Changing an antibody Fv against a DUF5069 domain-containing protein

The target is a bacterial DUF5069 domain-containing protein: MKPRSTEDETNGLRYFPRLLDKIRLHAAGTLDPEYHENLGRGADRRLIKFLRIEYDKLRERVLQGGTDAEILEWCYAHGHRLYKNDIEIWNGFISKLGWNDFASGHLAKSKDEAGLADRDDILTLGQLFDVEEGRKK

The starting Fv, with its heavy chain (HC) and light chain (LC) each numbered sequentially, is: VH: EVQLVQSGAEVKKPGESLKISCKGSGYTFTYYYIGWVRQMPGKGLEWMGLIEPHLSKTEYSPSFQGQVTISADKSITTAYLQWSSLKASDTAMYYCARVGLYDNNDKGSWGQGTLVTVSS VL: DIVMTQTPLSSPVTLGQPASISCRSSQSLQFDWDPEYLSWLQQRPGQPPRLLIYEESERASGVPDRFSGSGAGTDFTLKISRVEAEDVGVYYCMQTKKRPPTFGGGTKVEIK

Computed backbone of the complex, before any changes:
Amino acid sequence: MKPRSTEDETNGLRYFPRLLDKIRLHAAGTLDPEYHENLGRGADRRLIKFLRIEYDKLRERVLQGGTDAEILEWCYAHGHRLYKNDIEIWNGFISKLGWNDFASGHLAKSKDEAGLADRDDILTLGQLFDVEEGRKK
Amino acid sequence: EVQLVQSGAEVKKPGESLKISCKGSGYTFTYYYIGWVRQMPGKGLEWMGLIEPHLSKTEYSPSFQGQVTISADKSITTAYLQWSSLKASDTAMYYCARVGLYDNNDKGSWGQGTLVTVSS
Amino acid sequence: DIVMTQTPLSSPVTLGQPASISCRSSQSLQFDWDPEYLSWLQQRPGQPPRLLIYEESERASGVPDRFSGSGAGTDFTLKISRVEAEDVGVYYCMQTKKRPPTFGGGTKVEIK
């Protein structure tokens, strides 16, 4: 199974649903193997560091159950609470990751490996994931 | 408090079977992997393999595939390392370690070690 | 698959003086834009290994700030700014980028 889009939000915070999906699907044994190497790495890691929490502690909390919103409140209680400006900064960053930034080389390599090198309309990692995961053509 | 308590030292002869244990406590056992590490006398550390106790999925390093069996009993929060026929070259210290998802996130809890001596 | 080469094999040091341990990997330990997936372990005489440093430079909980990790790509260093008696033991680098994890051969730190 594949996680939710990078664009999905919990209380306005983008990517957080995808982070939780990867944990849940992996624990259930149903996460596609292609995602296993990335668990707690890359964008997962950046959100974890932004919230100032530890991946293993988040995983423990997620596996106890509850809604995405309840788990986000746990993150705020045990890490760093995000206010409106923090969320805007994160959302701007994650929605543009791969476009004219430090991840541009990784995006180019990932497009080439996927046979999508000619797709000039794929400008971000989020857009690439949506195509690869079947949410967009 | 996270603890991994291993079974006691073993003195065995070549050809005998052996099963050593690693009991975890102070955490939810099925949420973490358990890995096994060999340290031959006077030598460094060698990764043997790991088990995910919830799904009973094992991974072995290539040099240990088919040489040992890693298993777990989640009802008693215990992982095992097992040989069907010991060799003198199996003489070593064996550690279990609690391993977070993909290792890079684990803050490292290790058992005290089990010394296995195999001699004629 | 990733080979870890560690130097020196032995590091005798005077109490209160610095020690420096080098580790080289056969390939880059960077994943995407993350810090390198390189850990340092300490094994005191008669004890199991203990995590000192993870993600190249992050100290594990309870590790004194006299221990520091640095490096990039394939070349890494563990430094002890002022060696104390309890620092005697063997130090291992370990890569956690790809399974199976692999260890360096170890560096014995001892008081001369």
């Amino acid at each position: 199974m594949k996680p939710r889009s990078t664009e999905d939000e919990t209380n306005g915070l983008r990517y957080f649903p995808r982070l939780l999906d990867k944990i849940r699907l992996h624990a259930a044994g149903t996460l596609d193997p292609e995602y296993h190497e990335n668990l707690g790495r890359g964008a997962d890691r950046r959100l974890i560091k932004f919230l100032r929490i530890e991946y293993d502690k988040l995983r423990e909390r997620v596996l106890q159950g509850g809604t995405d919103a309840e788990i986000l409140e746990w993150c705020y209680a045990h890490g760093h609470r995000l206010y409106k400006n923090d969320i805007e900064i994160w959302n701007g960053f994650i929605s543009k990751l791969g476009w004219n930034d430090f991840a541009s080389g990784h995006l180019a390599k990932s497009k080439d490996e996927a046979g999508l090198a000619d797709r000039d309309d794929i400008l971000t990692l989020g857009q690439l994931f949506d195509v690869e995961e079947g949410r967009k053509k | 408090e996270v603890q991994l308590v291993q079974s006691g030292a073993e003195v065995k002869k070549p050809g005998e079977s052996l099963k050593i244990s690693c009991k975890g406590s102070g955490y939810t056992f099925t949420y973490y992997y358990i890995g096994w590490v060999r340290q031959m006398p006077g030598k460094g550390l060698e990764w043997m393999g790991l088990i995910e106790p919830h799904l009973s999925k094992t991974e072995y390093s290539p040099s240990f595939q088919g040489q040992v069996t890693i298993s777990a009993d989640k009802s008693i929060t215990t992982a095992y390392l097992q040989w069907s026929s010991l060799k003198a070259s199996d003489t070593a210290m064996y550690y279990c370690a609690r391993v977070g998802l993909y290792d890079n996130n684990d803050k490292g809890s290790w058992g005290q070690g089990t010394l296995v001596t195999v001699s004629s | 698959d990733i080979v870890m080469t560690q130097t020196p094999l032995s590091s005798p040091v005077t109490l209160g003086q610095p020690a420096s341990i080098s580790c080289r990997s056969s390939q880059s330990l960077q994943f995407d834009w993350d810090p390198e997936y390189l850990s340092w372990l300490q094994q005191r005489p008669g004890q199991p290994p203990r995590l000192l440093i993870y993600e190249e430079s992050e100290r594990a909980s309870g590790v004194p700030d006299r221990f520091s990790g640095s490096g990039a790509g394939t070349d890494f260093t563990l430094k002890i700014s002022r060696v104390e008696a309890e620092d005697v033991g063997v130090y291992y680098c370990m890569q956690t980028k790809k399974r199976p994890p692999t260890f360096g051969g170890g560096t014995k730190v001892e008081i001369k």

All structures and outcomes here are computed predictions rather than measurements, and real binding may differ.

Round 1. Could HC L101S + LC D32N weaken the predicted interaction with the target?

Result: Unlikely; the pair should strengthen it, and both changes are kept. HC L101 rests against target L39 and Y55, whereas serine hydrogen-bonds to target D56 through both backbone and side chain. LC N32 retains the aspartate's hydrogen bond to target H106 and also packs against it. A hydroxyl suits a carboxylate partner, but either change could be responsible.

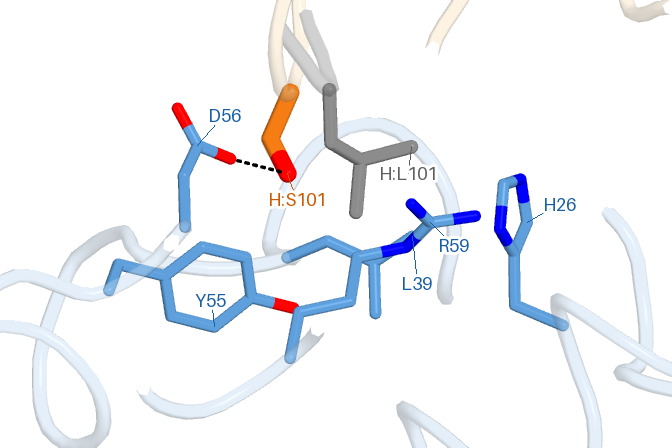
HC L101S is shown with the old side chain gray, the new one orange, and target H26, L39, Y55, D56 and R59 blue. These views use one predicted model apiece and draw its polar contacts as dashes; the description keeps to bonds found in a majority of the models.

Round 2. Does HC G100R + LC D34S raise, lower or preserve predicted binding?

Result: It lowers it sharply, and the pair is dropped. HC G100 only grazes target D56, while arginine presses against it. LC S34 keeps the hydrogen bond to the target G42 backbone but loses the aspartate's contact with target R45. The cost may come from removing a negative charge beside that arginine, from crowding a flexible glycine position, or from both.

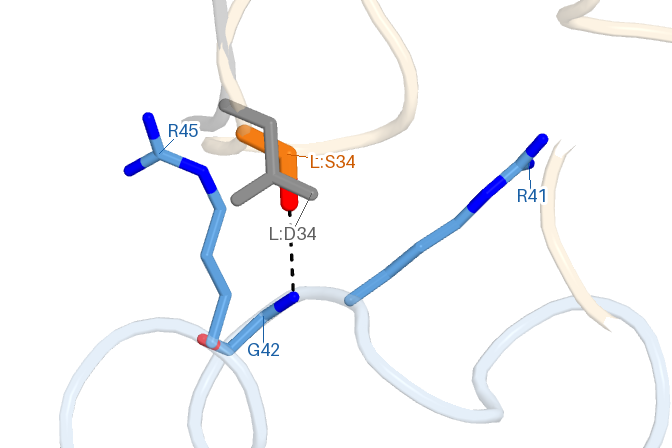
LC D34S is shown with target R41, G42 and R45.

Round 3. Is HC D103G likely to strengthen modelled binding?

Result: Yes, likely, and it joins the best design so far. Neither residue at HC 103 makes a lasting contact with the target, although HC Y33 now lies against target R59. The benefit is presumably indirect, perhaps because glycine lets the loop settle differently.

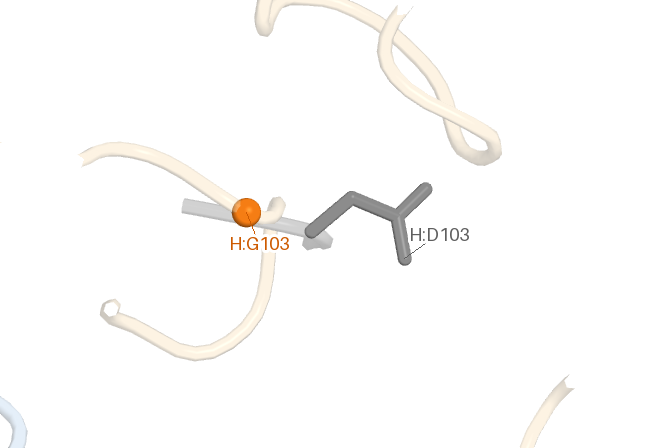
HC D103G is shown with no target residue near enough to draw.

Round 4. What does LC K97L do to predicted affinity?

Result: It lowers it, so lysine stays. Both residues hydrogen-bond to target R41 through their backbone, so the local contact does not explain the loss. The binder shifts, breaking the hydrogen bonds from HC T30 to target E60 and from HC Y32 to target E54, while HC Y31 leaves target K57 and reaches L63.

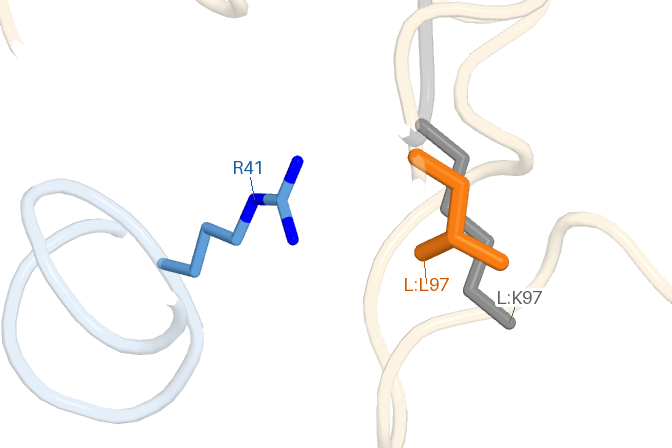
LC K97L is shown with target R41.

Round 5. Is LC E55A expected to be affinity-enhancing or affinity-reducing?

Result: It is expected to be neither, and the best design so far stands. LC E55 forms a salt bridge with target R45, while alanine has no stable contact. The bridge seems to add little, as can happen when water competes well for both charges.

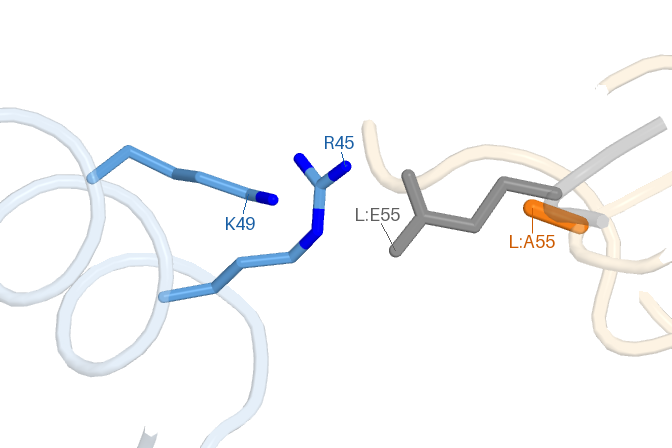
LC E55A is shown with target R45 and K49.

Round 6. Could HC Y31L + HC Y102G weaken the modelled interaction?

Result: Yes, it likely does, and neither change is kept. HC Y31 lies against target K57 and E60; leucine instead touches target E60 and L63 and makes a backbone hydrogen bond to target R59. Glycine at HC 102 gives up the tyrosine's hydrogen bonds to the backbone of target H36 and E37, along with its contact with target R41. The binder also moves, and HC T30, Y32 and Y33 lose contacts. This round alone cannot separate the two changes.

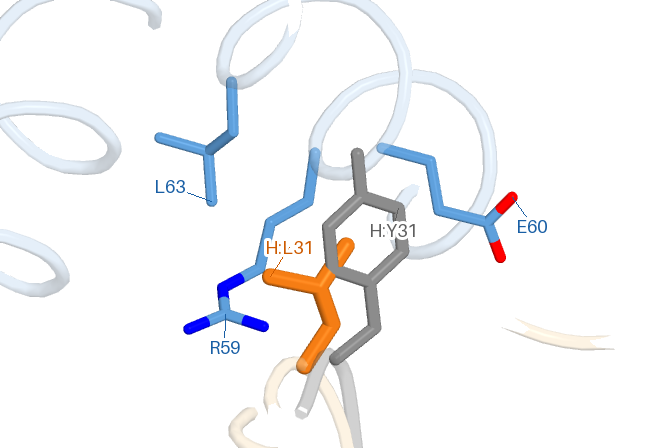
HC Y31L is shown with target R59, E60 and L63, with the old binder overlaid on the new pose.

Round 7. Does LC P35V + LC T96D raise, lower or preserve predicted binding?

Result: It preserves it, and the pair is not adopted. LC V35 touches target R45 as proline does, and LC D96 keeps the threonine's backbone hydrogen bond to target R41. As the binder shifts, HC T30 loses its bond to target E60, HC Y32 switches its bond from target E54 to E60, and HC Y31 trades target K57 for L63. The new contacts may offset the lost ones.

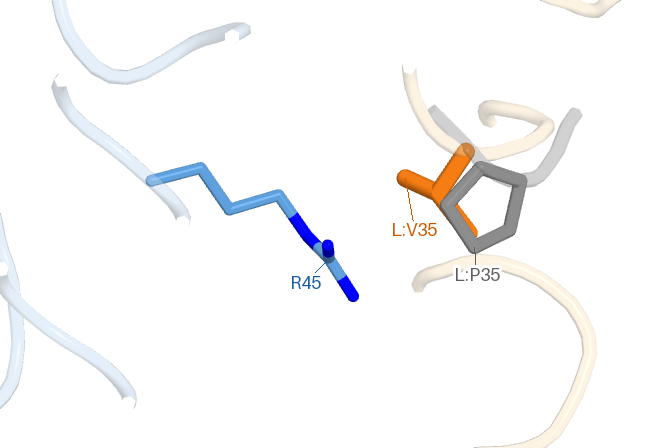
LC P35V is shown with target R45.

Round 8. What does HC Y31L alone do to predicted affinity?

Result: It lowers it, so tyrosine stays. Leucine again gives up target K57, touches target E60 and L63, and bonds to target R59 through its backbone. The binder moves, losing the bonds from HC T30 to target E60 and HC Y32 to target E54, as well as the contact of HC Y33 with target R59. The broad tyrosine ring may seat this loop better. HC Y31L is enough to give a loss like that of round 6, which leaves the importance of HC Y102 unsettled.

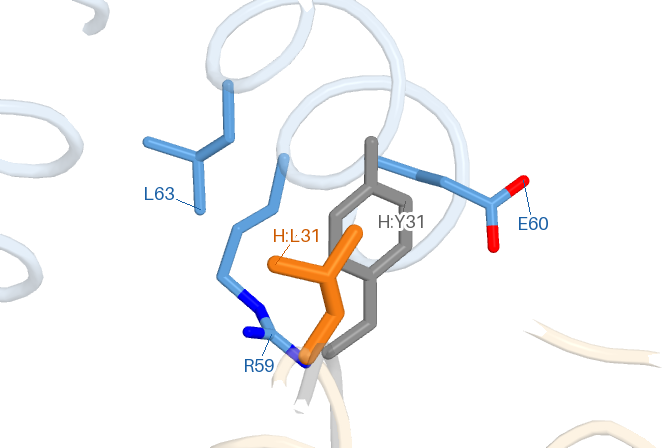
HC Y31L is shown near target R59, E60 and L63, with the old binder superimposed on the new pose.

Round 9. Is LC F31L + LC W33Y expected to be affinity-enhancing or affinity-reducing?

Result: It is expected to be strongly reducing, and both changes are discarded. LC F31 covers target E37, N38 and R41, of which leucine reaches only R41. LC W33 nestles among target G42, A43, L97, F102, A103, H106 and L125. Tyrosine keeps much of this, but loses target L125 and swaps packing against target A43 for a hydrogen bond to its backbone. LC D34 also parts from target R45. Smaller side chains probably fill these surfaces less well, though the share of each change is unknown.

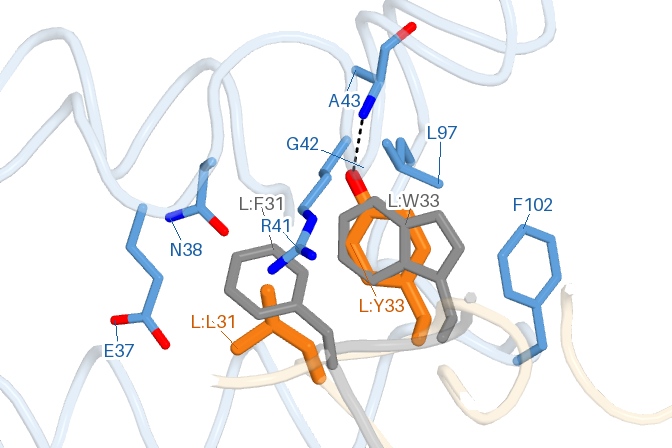
LC F31L + LC W33Y is shown with target E37, N38, R41, G42, A43, L97 and F102.

Round 10. Could HC L55H weaken the predicted interaction?

Result: Yes, it likely weakens it, so leucine stays. HC L55 makes a nonpolar contact with target L63, whereas histidine sits against target A27 and hydrogen-bonds to its backbone. Meanwhile HC E52 stops packing against target R59, HC H54 leaves target L63, and HC T30 loses its bond to target E60. The new bond apparently does not repay these losses.

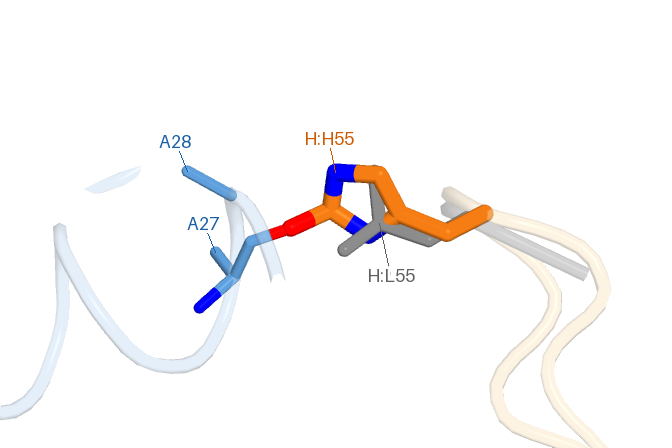
HC L55H is shown with target A27 and A28, with the old binder overlaid on the new pose.

Round 11. Does HC T28P + HC H54L raise, lower or preserve computed binding?

Result: It preserves it, and the best design so far is unchanged. HC P28 touches target E60, where threonine has no lasting contact. HC L54 lies against target A27, giving up the histidine's hydrogen bond to target E60 and its packing with target E60 and L63. HC T30 also loses its bond to target E60, but HC Y32 switches to that glutamate from target E54. This patch seems to accept several arrangements.

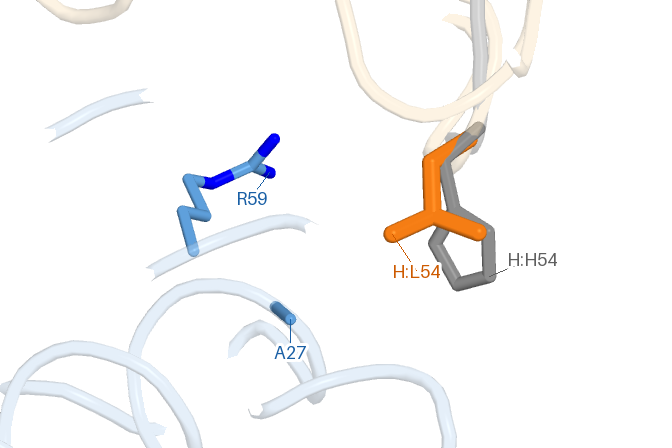
HC H54L is shown with target A27 and R59, with the old binder overlaid on the new pose.

Round 12. Is HC Y31K likely to strengthen modelled binding?

Result: No, it probably weakens it greatly, and it is dropped. Tyrosine rests against target K57 and E60, while lysine lies against target D56 and K57, bringing two positive charges close together. HC Y33 and E52 lose their packing with target R59, as does LC D34 with target R45. Repulsion on top of the missing ring may explain why lysine fares worse than leucine here.

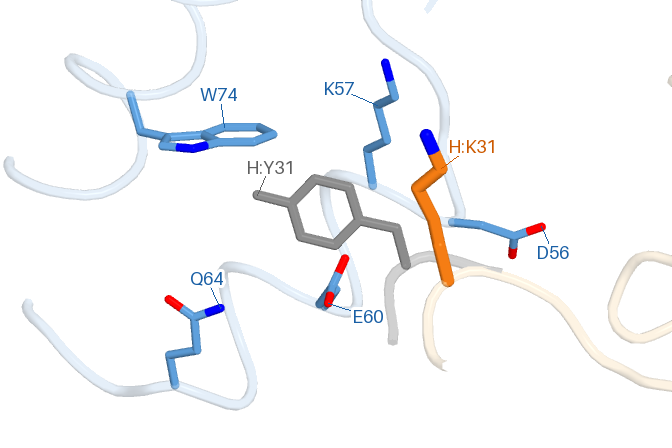
HC Y31K is shown with target D56, K57, E60, Q64 and W74.

Round 13. What does HC L55H + LC P35V do to predicted affinity?

Result: It leaves it about unchanged, and the pair is not adopted. HC H55 loses the leucine's contact with target L63 and finds no stable partner, while LC V35 takes over the proline's contact with target R45. The binder shifts: HC T30 and Y32 lose hydrogen bonds, but HC Y102 gains packing with target H36, and LC D34 with target G42. Since HC L55H alone fares worse, valine seems to offset it, perhaps through the altered pose.

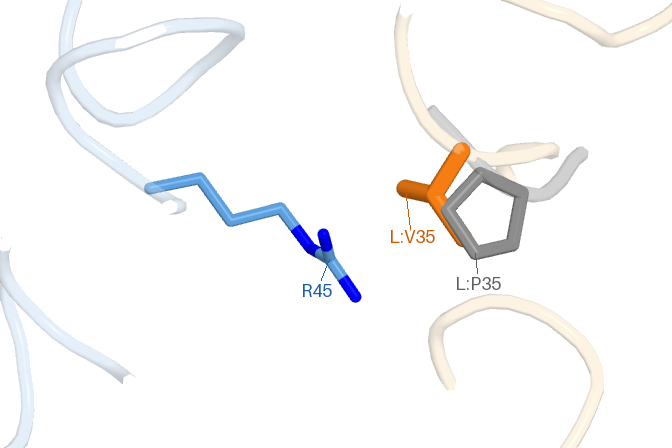
LC P35V is shown beside target R45.

Round 14. Is HC T30H + HC Y32D expected to be affinity-enhancing or affinity-reducing?

Result: It is expected to be strongly reducing, and neither change is kept. HC H30 loses the threonine's hydrogen bond and packing with target E60. HC Y32 bonds to target E54 and rests against target D56, whereas aspartate brings a negative charge close to that same D56. HC Y31 and Y33 also lose touch with target K57 and R59, respectively. Repulsion is a plausible cause, especially as the HC T30 bond disappears in neutral rounds too, but neither change is tested alone.

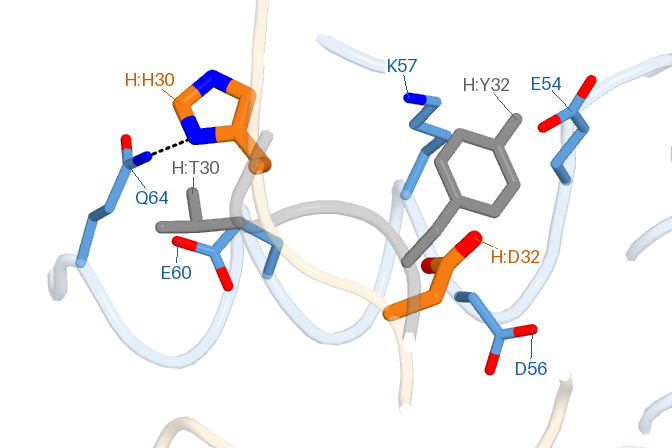
HC T30H + HC Y32D is shown with target E54, D56, K57, E60 and Q64.

The best design overall comes from round 3 and carries HC L101S + HC D103G + LC D32N. It is predicted to bind far better than the start, with a confidently modelled interface: VH: EVQLVQSGAEVKKPGESLKISCKGSGYTFTYYYIGWVRQMPGKGLEWMGLIEPHLSKTEYSPSFQGQVTISADKSITTAYLQWSSLKASDTAMYYCARVGSYGNNDKGSWGQGTLVTVSS VL: DIVMTQTPLSSPVTLGQPASISCRSSQSLQFNWDPEYLSWLQQRPGQPPRLLIYEESERASGVPDRFSGSGAGTDFTLKISRVEAEDVGVYYCMQTKKRPPTFGGGTKVEIK

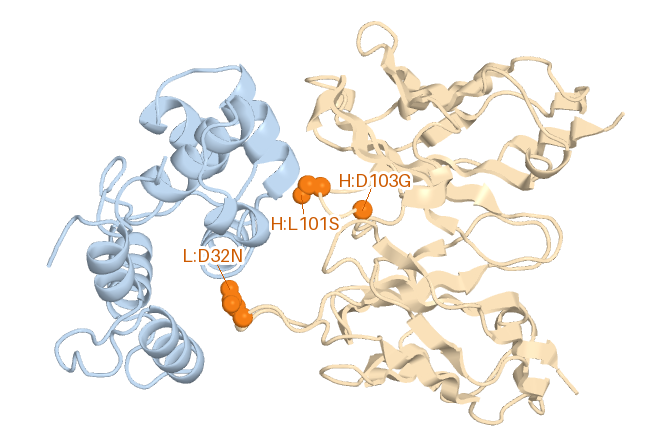
The final complex is shown with the target pale blue, the binder pale orange, and the side chains that differ from the start as orange spheres.

On the light chain, the predictions favor large aromatics: LC W33 in the mostly nonpolar patch around target L97, F102 and L125, and LC F31 across target E37, N38 and R41. Shrinking both together is costly. Beside them, LC N32 bonds to target H106 and LC D34 meets target G42 and R45. LC 96 and 97 hold target R41 through their backbones, yet lysine is preferred to leucine at LC 97. LC 35, 55 and 96 appear tolerant of the changes tried.

On the heavy chain, the predictions favor uncharged, hydroxyl-bearing HC T30, Y31, Y32 and Y33 along the charged target stretch from E54 to E60, with nonpolar HC L55 against target L63. Every round that loses the contact between HC Y33 and target R59 fares worse, though that does not prove cause. Glycine is favored over aspartate at HC 103. Serine at HC 101 is supported only together with LC N32, and its early bonds to target D56 are not among the final contacts.

The predictions argue against replacing the HC Y31 ring, above all with a positive charge beside target K57. On the evidence of paired changes, they also discourage a negative charge at HC 32 beside target D56, and a bulky arginine at HC 100 combined with the loss of LC D34.